Researcher: A tryptophan on a beta strand sits in the site this 75-residue minibinder covers. The target is [ribosomal protein bS18]-alanine N-acetyltransferase from a Deltaproteobacteria bacterium.

Target sequence: MPSVIEIDKKMFKRFQKDILSIEKSSFITPWGLVQFIDELSNPCSHIWGLMEEGELIGYICFWTVLDEVHIMNIAIRPDMRRRGMAKFLLNELINSARQNNISKIWLEVRTSNKAALSLYEKMGFQKTGIRKGYYSDTKEDAIVMALNLKS

Starting binder: MDQKELRKEIEKLLEKLKEVRKELKKAKGKDKKKLKKISKELFGQILFYGHIGDFNDEFYKEVKEEAKEVYDKAN

This is the structural model for those sequences.
Amino acid sequence: MPSVIEIDKKMFKRFQKDILSIEKSSFITPWGLVQFIDELSNPCSHIWGLMEEGELIGYICFWTVLDEVHIMNIAIRPDMRRRGMAKFLLNELINSARQNNISKIWLEVRTSNKAALSLYEKMGFQKTGIRKGYYSDTKEDAIVMALNLKS
Amino acid sequence: MDQKELRKEIEKLLEKLKEVRKELKKAKGKDKKKLKKISKELFGQILFYGHIGDFNDEFYKEVKEEAKEVYDKAN
């Protein structure tokens, strides 16, 4: 059964290679060590690790500001993709957000990432806007999506 | 909110953060704990508005650096 752990600076040091490897395999412009350390120093930022059989197989980084959450980064190890692991991790975040009286969860997603768009829509996220040229590497637009938790 | 409105909100948030730091110098006990929580929320809002406004210009760079310095000195 997969489980979720919080990754603080100490835990990041233990899983650093795994996190950076997953990040590099997941994004055109991956976060580097400096970016992860900056996030761990950000008091509003949280990183959760997804664990399976003693291994780190994914992670999510999100900001909590007032009563809103913004998902900054989510990645699953390549060999564990298409097994519902991203959905599991997102559900854990959504459940935690409801328990902490969060009103809304936000994210951005590339227009080309049809699999992620489909997943987010099935989970109840709705498109709220487009940020043109948002991704600096490709100049691709971002679809802004939100999940309202107060209905 | 367009970038112009976000810029004004970011400036307001930085000024509030500076005021909270001033009050933290005087505060003790529960008041100090409350003010530290408020400083964290203000710093987070500056980062969040910078993110949704997609700022990477000199204005935001200077605000971000100043906000981090003010926050670190308060916490």

How do the two meet?

Modeller: All structures and outcomes here are computed predictions rather than measurements. The binder's second helix lies across that tryptophan, Trp63, and the target's nearby strand residues Val65, His70 and Met72, and reaches its loop residues Pro43 and Leu66. Tyr71, on the binder's third helix, also touches Pro43.

Researcher: With the starting binder as the current lead, what does K68F do?

Modeller: Binder Lys68, on the third helix, has no consistent target contact at this stage. The mutant is predicted to bind worse. It has no reliable placement on the target, and the contacts do not explain why.

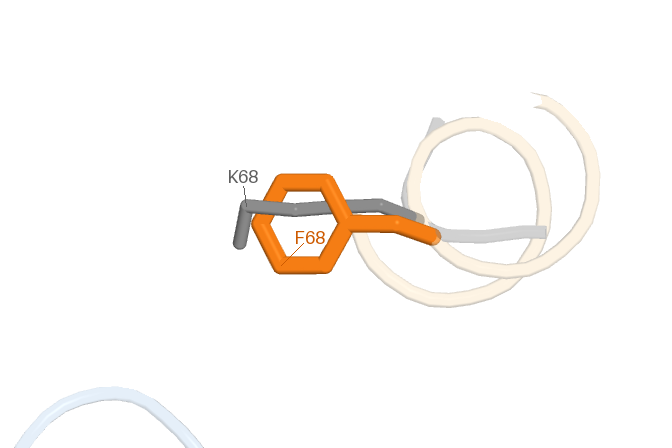
K68F, with the old side chain gray and the new one orange; target residues, blue in close-ups, are too distant to appear here. These views use one predicted model apiece and draw its polar contacts as dashes; the text follows the consensus of the predictions, so the two can differ.

Researcher: What about I52Y, on the second helix?

Modeller: Binder Ile52 makes a backbone hydrogen bond to target Arg131. Computed binding stays about level, so isoleucine is retained. Tyrosine makes the same bond, probably because a backbone interaction depends little on the side chain.

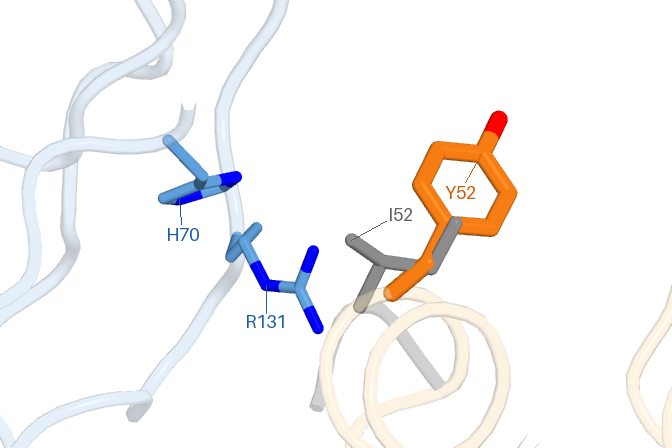
I52Y beside target His70 and Arg131.

Researcher: And an aromatic ring at position 47, L47F?

Modeller: Binder Leu47, on the second helix, rests against target Trp63. This substitution is expected to hurt. No dependable bound arrangement emerges; perhaps the rigid ring cannot fit against the tryptophan as leucine does.

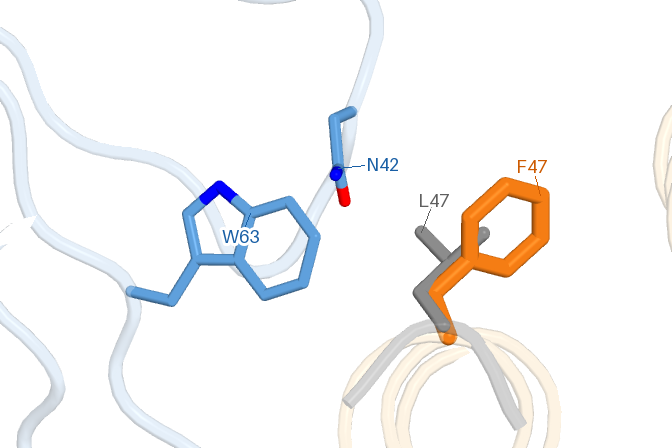
L47F near target Asn42 and Trp63.

Researcher: How does Q45D fare?

Modeller: Gln45, on the same binder helix, lies against target Val65 and Leu66. Computed binding goes down, and the binder's position becomes uncertain. A short, charged aspartate is plausibly a poor neighbour for two hydrophobic side chains.

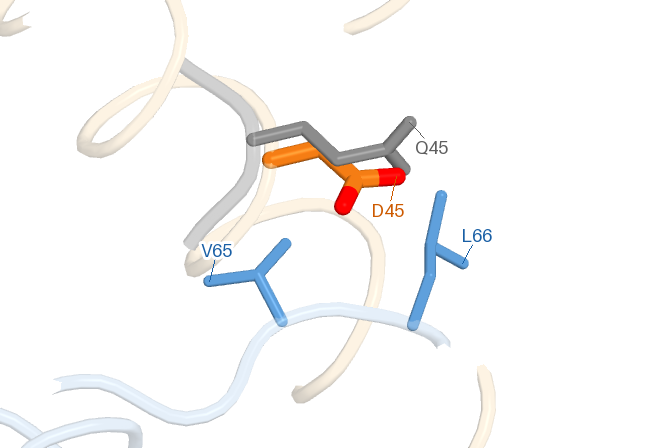
Q45D with target Val65 and Leu66.

Researcher: What happens with L47A?

Modeller: This trims the binder leucine touching target Trp63 to a methyl group. The mutant underperforms in silico, with no clear docking position. Alanine probably covers too little of the tryptophan's ring.

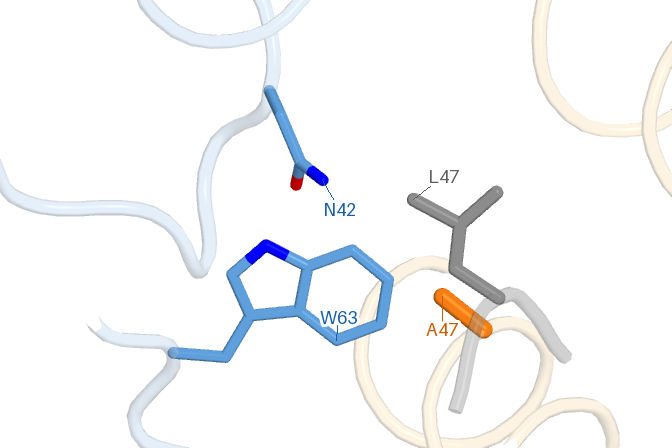
L47A beside target Asn42 and Trp63.

Researcher: And L47K?

Modeller: The same leucine on target Trp63 becomes a long, positively charged lysine. That is predicted to destabilize the complex. The bound geometry is unresolved, but a charge may be costly where leucine offers a nonpolar surface.

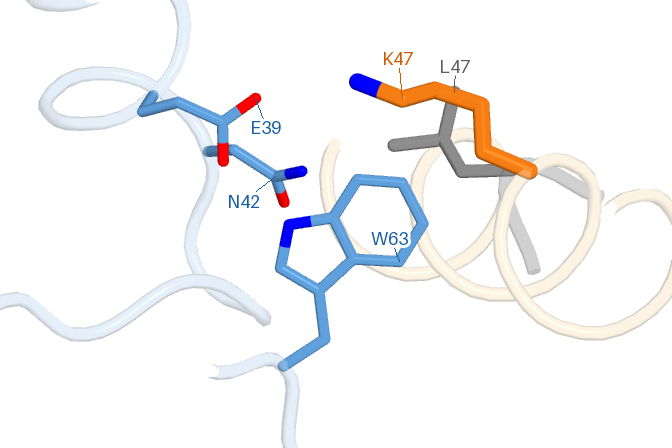
L47K among target Glu39, Asn42 and Trp63.

Researcher: What does E41L do?

Modeller: Binder Glu41, on the second helix, leans on target Leu66. With leucine there, computed binding falls, and no trustworthy placement appears. Pairing two leucines looks chemically reasonable, so the contact alone does not account for this.

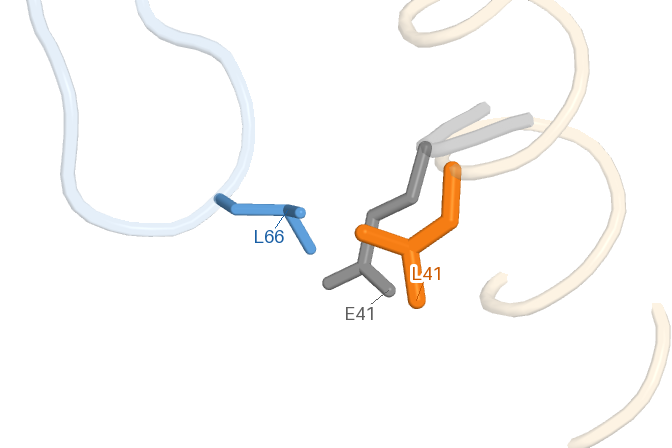
E41L next to target Leu66.

Researcher: How about H51N?

Modeller: Binder His51, on the second helix, touches target Trp63, His70 and Met72. It hydrogen-bonds to His70 and Glu108, and has a backbone hydrogen bond to Arg131. The mutant is predicted to bind worse and lacks a well-defined bound position. Asparagine can form hydrogen bonds too, but probably cannot match the ring's reach and packing surface.

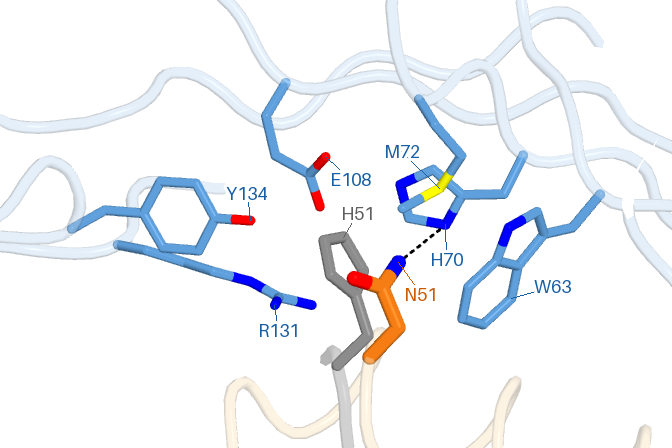
H51N surrounded by target Trp63, His70, Met72, Glu108, Arg131 and Tyr134.

Researcher: What happens with F48L?

Modeller: Binder Phe48, on the second helix, sits against target Val65 and His70. Computed binding goes up sharply, and this mutant becomes the current lead. Leucine keeps both partners while the surroundings adjust: binder Lys40 gains contact with target Cys44, and binder Leu47 with target Asn42. Binder His51 now presses against target Glu108, giving up its packing and hydrogen bond with His70 and its backbone bond to Arg131. The smaller side chain may let the helix settle more comfortably onto the strands.

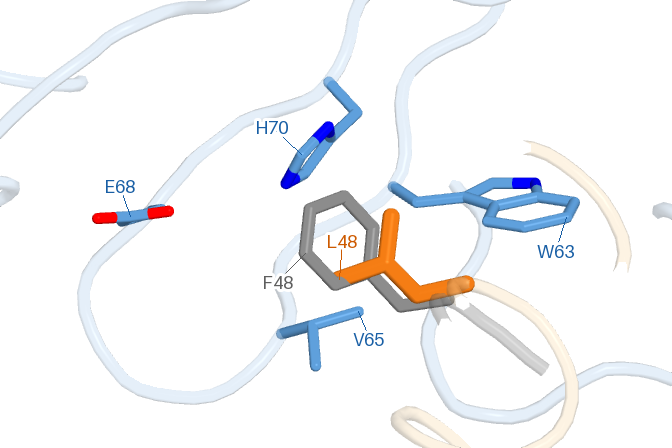
F48L with target Trp63, Val65, Glu68 and His70.

Researcher: And L48Y from there?

Modeller: Tyrosine replaces the binder leucine touching target Val65 and His70. It is predicted to bind far worse. Tyr48 keeps only Val65, while binder Lys40 loses target Cys44 and binder His51 loses a backbone hydrogen bond that the current lead makes to target Tyr134. A bulky ring seems to disturb the fit along the helix.

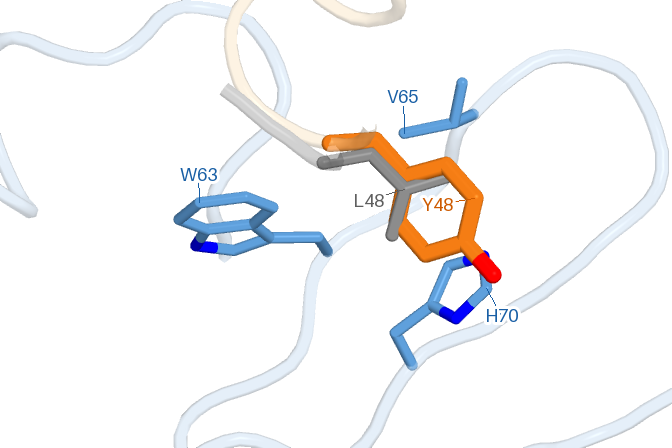
L48Y beside target Trp63, Val65 and His70.

Researcher: What about F43L?

Modeller: Binder Phe43, on the second helix, covers the target's loop residue Pro43. The mutant outperforms the current lead in silico, so F43L is carried forward with F48L. Leucine still touches Pro43, though binder Leu47 loses target Asn42. Leucine may suit the proline's small surface, but no added contact explains the gain.

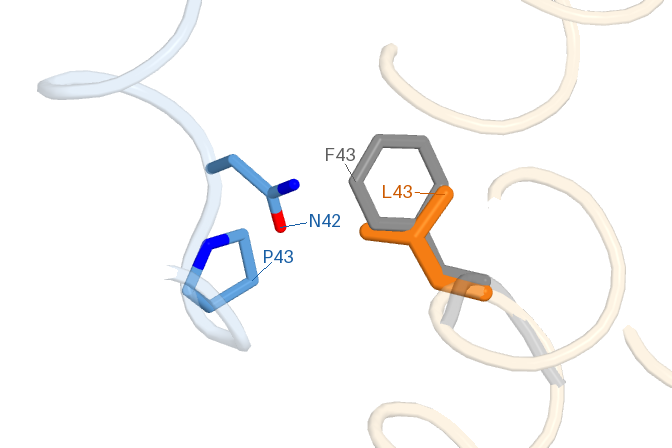
F43L near target Asn42 and Pro43.

Researcher: How does K64H fare, on the third helix?

Modeller: In the current lead, binder Lys64 forms a salt bridge with Asp38, on a target helix. The substitution is expected to hurt. Histidine only grazes Asp38, and binder His51 loses its backbone bond to target Tyr134. Binder Ile52 gains a backbone bond to target Arg131, and binder Lys68 meets target Ser41. These apparently cannot make up for trading a charge pair for a shorter, mostly neutral side chain.

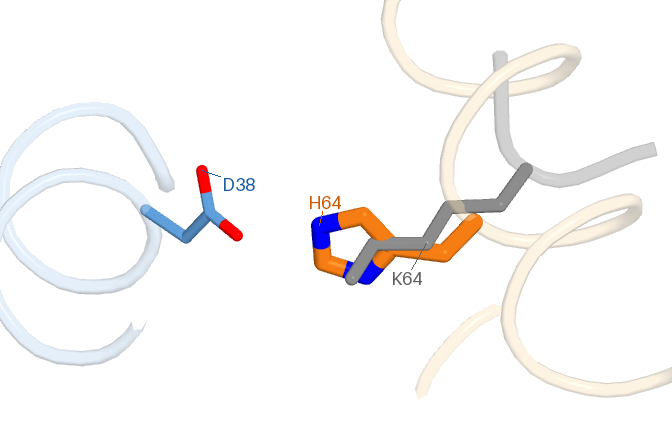
K64H opposite target Asp38.

Researcher: What does L48V do?

Modeller: It shortens the binder side chain lying on target Val65 and His70. Predicted binding is essentially unchanged, and Leu48 stays. Valine touches both residues and also target Trp63, suggesting that either branched aliphatic side chain fits here.

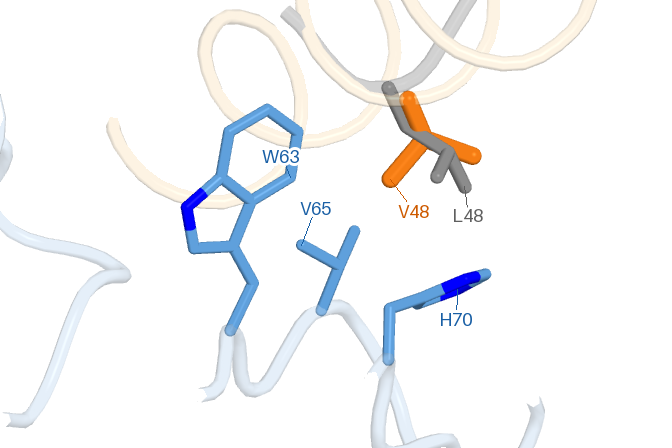
L48V with target Trp63, Val65 and His70.

Researcher: And L47E?

Modeller: Binder Leu47 still rests on target Trp63. Glutamate is predicted to destabilize the complex severely, leaving no credible bound arrangement. Burying a carboxylate against the ring is probably costly. Together with phenylalanine, alanine and lysine, this suggests that the position needs both nonpolar character and leucine's shape.

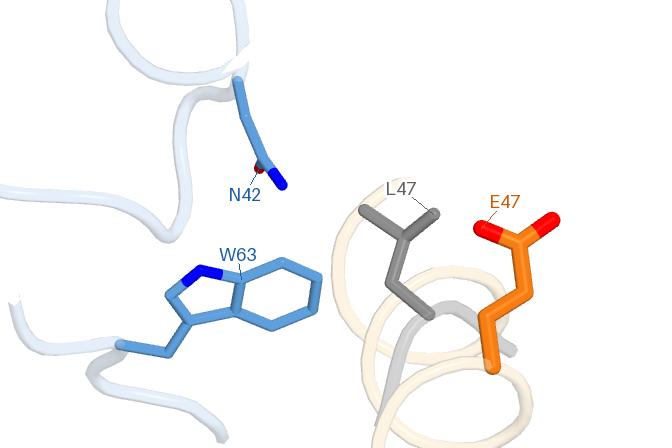
L47E near target Asn42 and Trp63.

Researcher: How about Q45A?

Modeller: Binder Gln45 contacts target Leu66 in the current lead. Computed binding goes down steeply. Alanine loses Leu66 and merely brushes target Val65. As with aspartate, the side chain is likely too short to fill the space glutamine occupies.

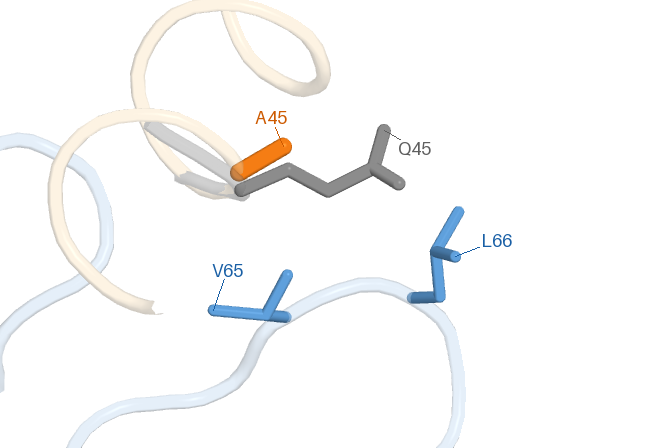
Q45A beside target Val65 and Leu66.

Researcher: What happens with D54N?

Modeller: Asp54, in the binder loop after the second helix, lies against target Tyr134. The substitution is expected to help, and it joins the current lead. Asparagine keeps that contact and adds hydrogen bonds to the Tyr134 backbone and to target Ser136. Its amide can donate hydrogen bonds, which a charged aspartate side chain cannot, and that probably explains the gain.

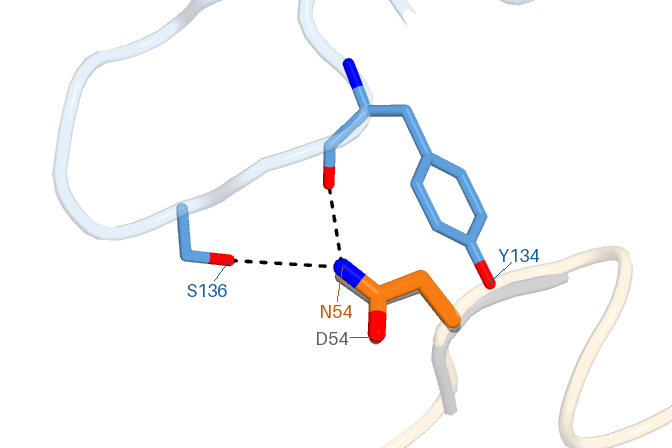
D54N with target Tyr134 and Ser136.

Researcher: What does L48F do in this background?

Modeller: It restores the original phenylalanine where binder Leu48 touches target Val65 and His70. The mutant underperforms by a wide margin in silico. The ring keeps only His70; binder His51 loses its backbone bond to target Tyr134, and binder Asn54 its bond to target Ser136. Again, an aromatic residue here appears to pull neighbouring polar contacts out of alignment.

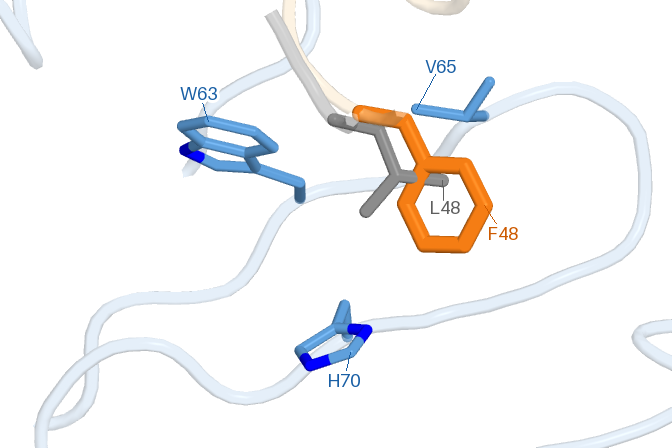
L48F among target Trp63, Val65 and His70.

Researcher: And K40D?

Modeller: Binder Lys40, on the second helix, lies along target Pro43 and Cys44. The mutant is predicted to bind worse. Aspartate reaches only Pro43. Binder Asn54 also loses its bond to target Ser136, and binder Lys64 its salt bridge to target Asp38. Lysine's long chain may help seat the helix, though length and charge change together here.

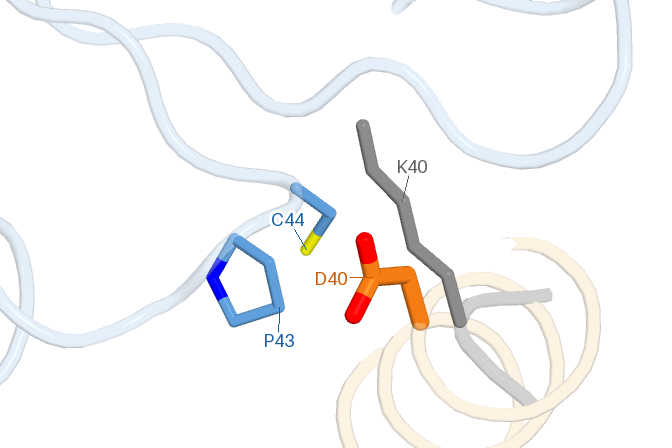
K40D next to target Pro43 and Cys44.

Researcher: Which design comes out best overall?

Modeller: The one carrying F43L, F48L and D54N. It is predicted to bind far better than the start, with a confidently modelled interface.

Its sequence: MDQKELRKEIEKLLEKLKEVRKELKKAKGKDKKKLKKISKELLGQILLYGHIGNFNDEFYKEVKEEAKEVYDKAN

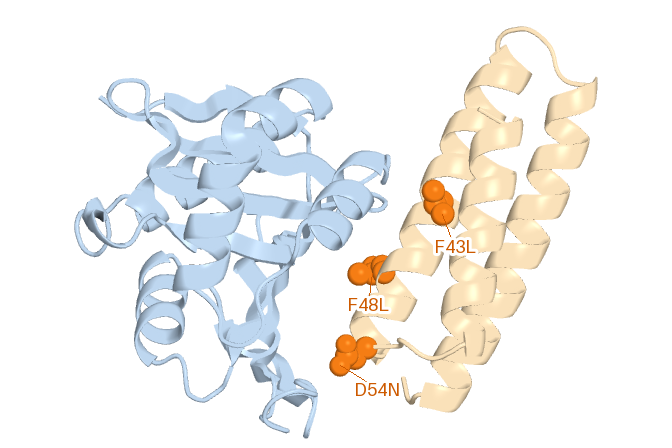
The final complex, with the target pale blue, the binder pale orange and the side chains changed by F43L, F48L and D54N as orange spheres.

Researcher: So what does this target want from a binder?

Modeller: The predictions favor a helix presenting moderately sized aliphatic side chains: Leu47 on target Trp63, leucine or valine at 48 on target Val65 and His70, and Leu43 on target Pro43. Around these they favor long polar residues that also pack, with binder Lys40 along target Pro43 and Cys44, and binder Glu41 and Gln45 against target Leu66.

Polar contacts complete the modelled interface. Binder His51 rests on target Trp63 and Met72 while bonding to Glu108 and Tyr134, and a neutral amide at binder position 54 bonds to target Tyr134 and Ser136. In the final design, binder Lys64 and Lys68 both form salt bridges with target Asp38.

On the binder, the predictions argue against aromatic rings at 43, 47 and especially 48, and against charge or alanine at 47. They also disfavor shorter side chains at 40, 45 and 51, leucine at 41, and giving up either lysine facing target Asp38.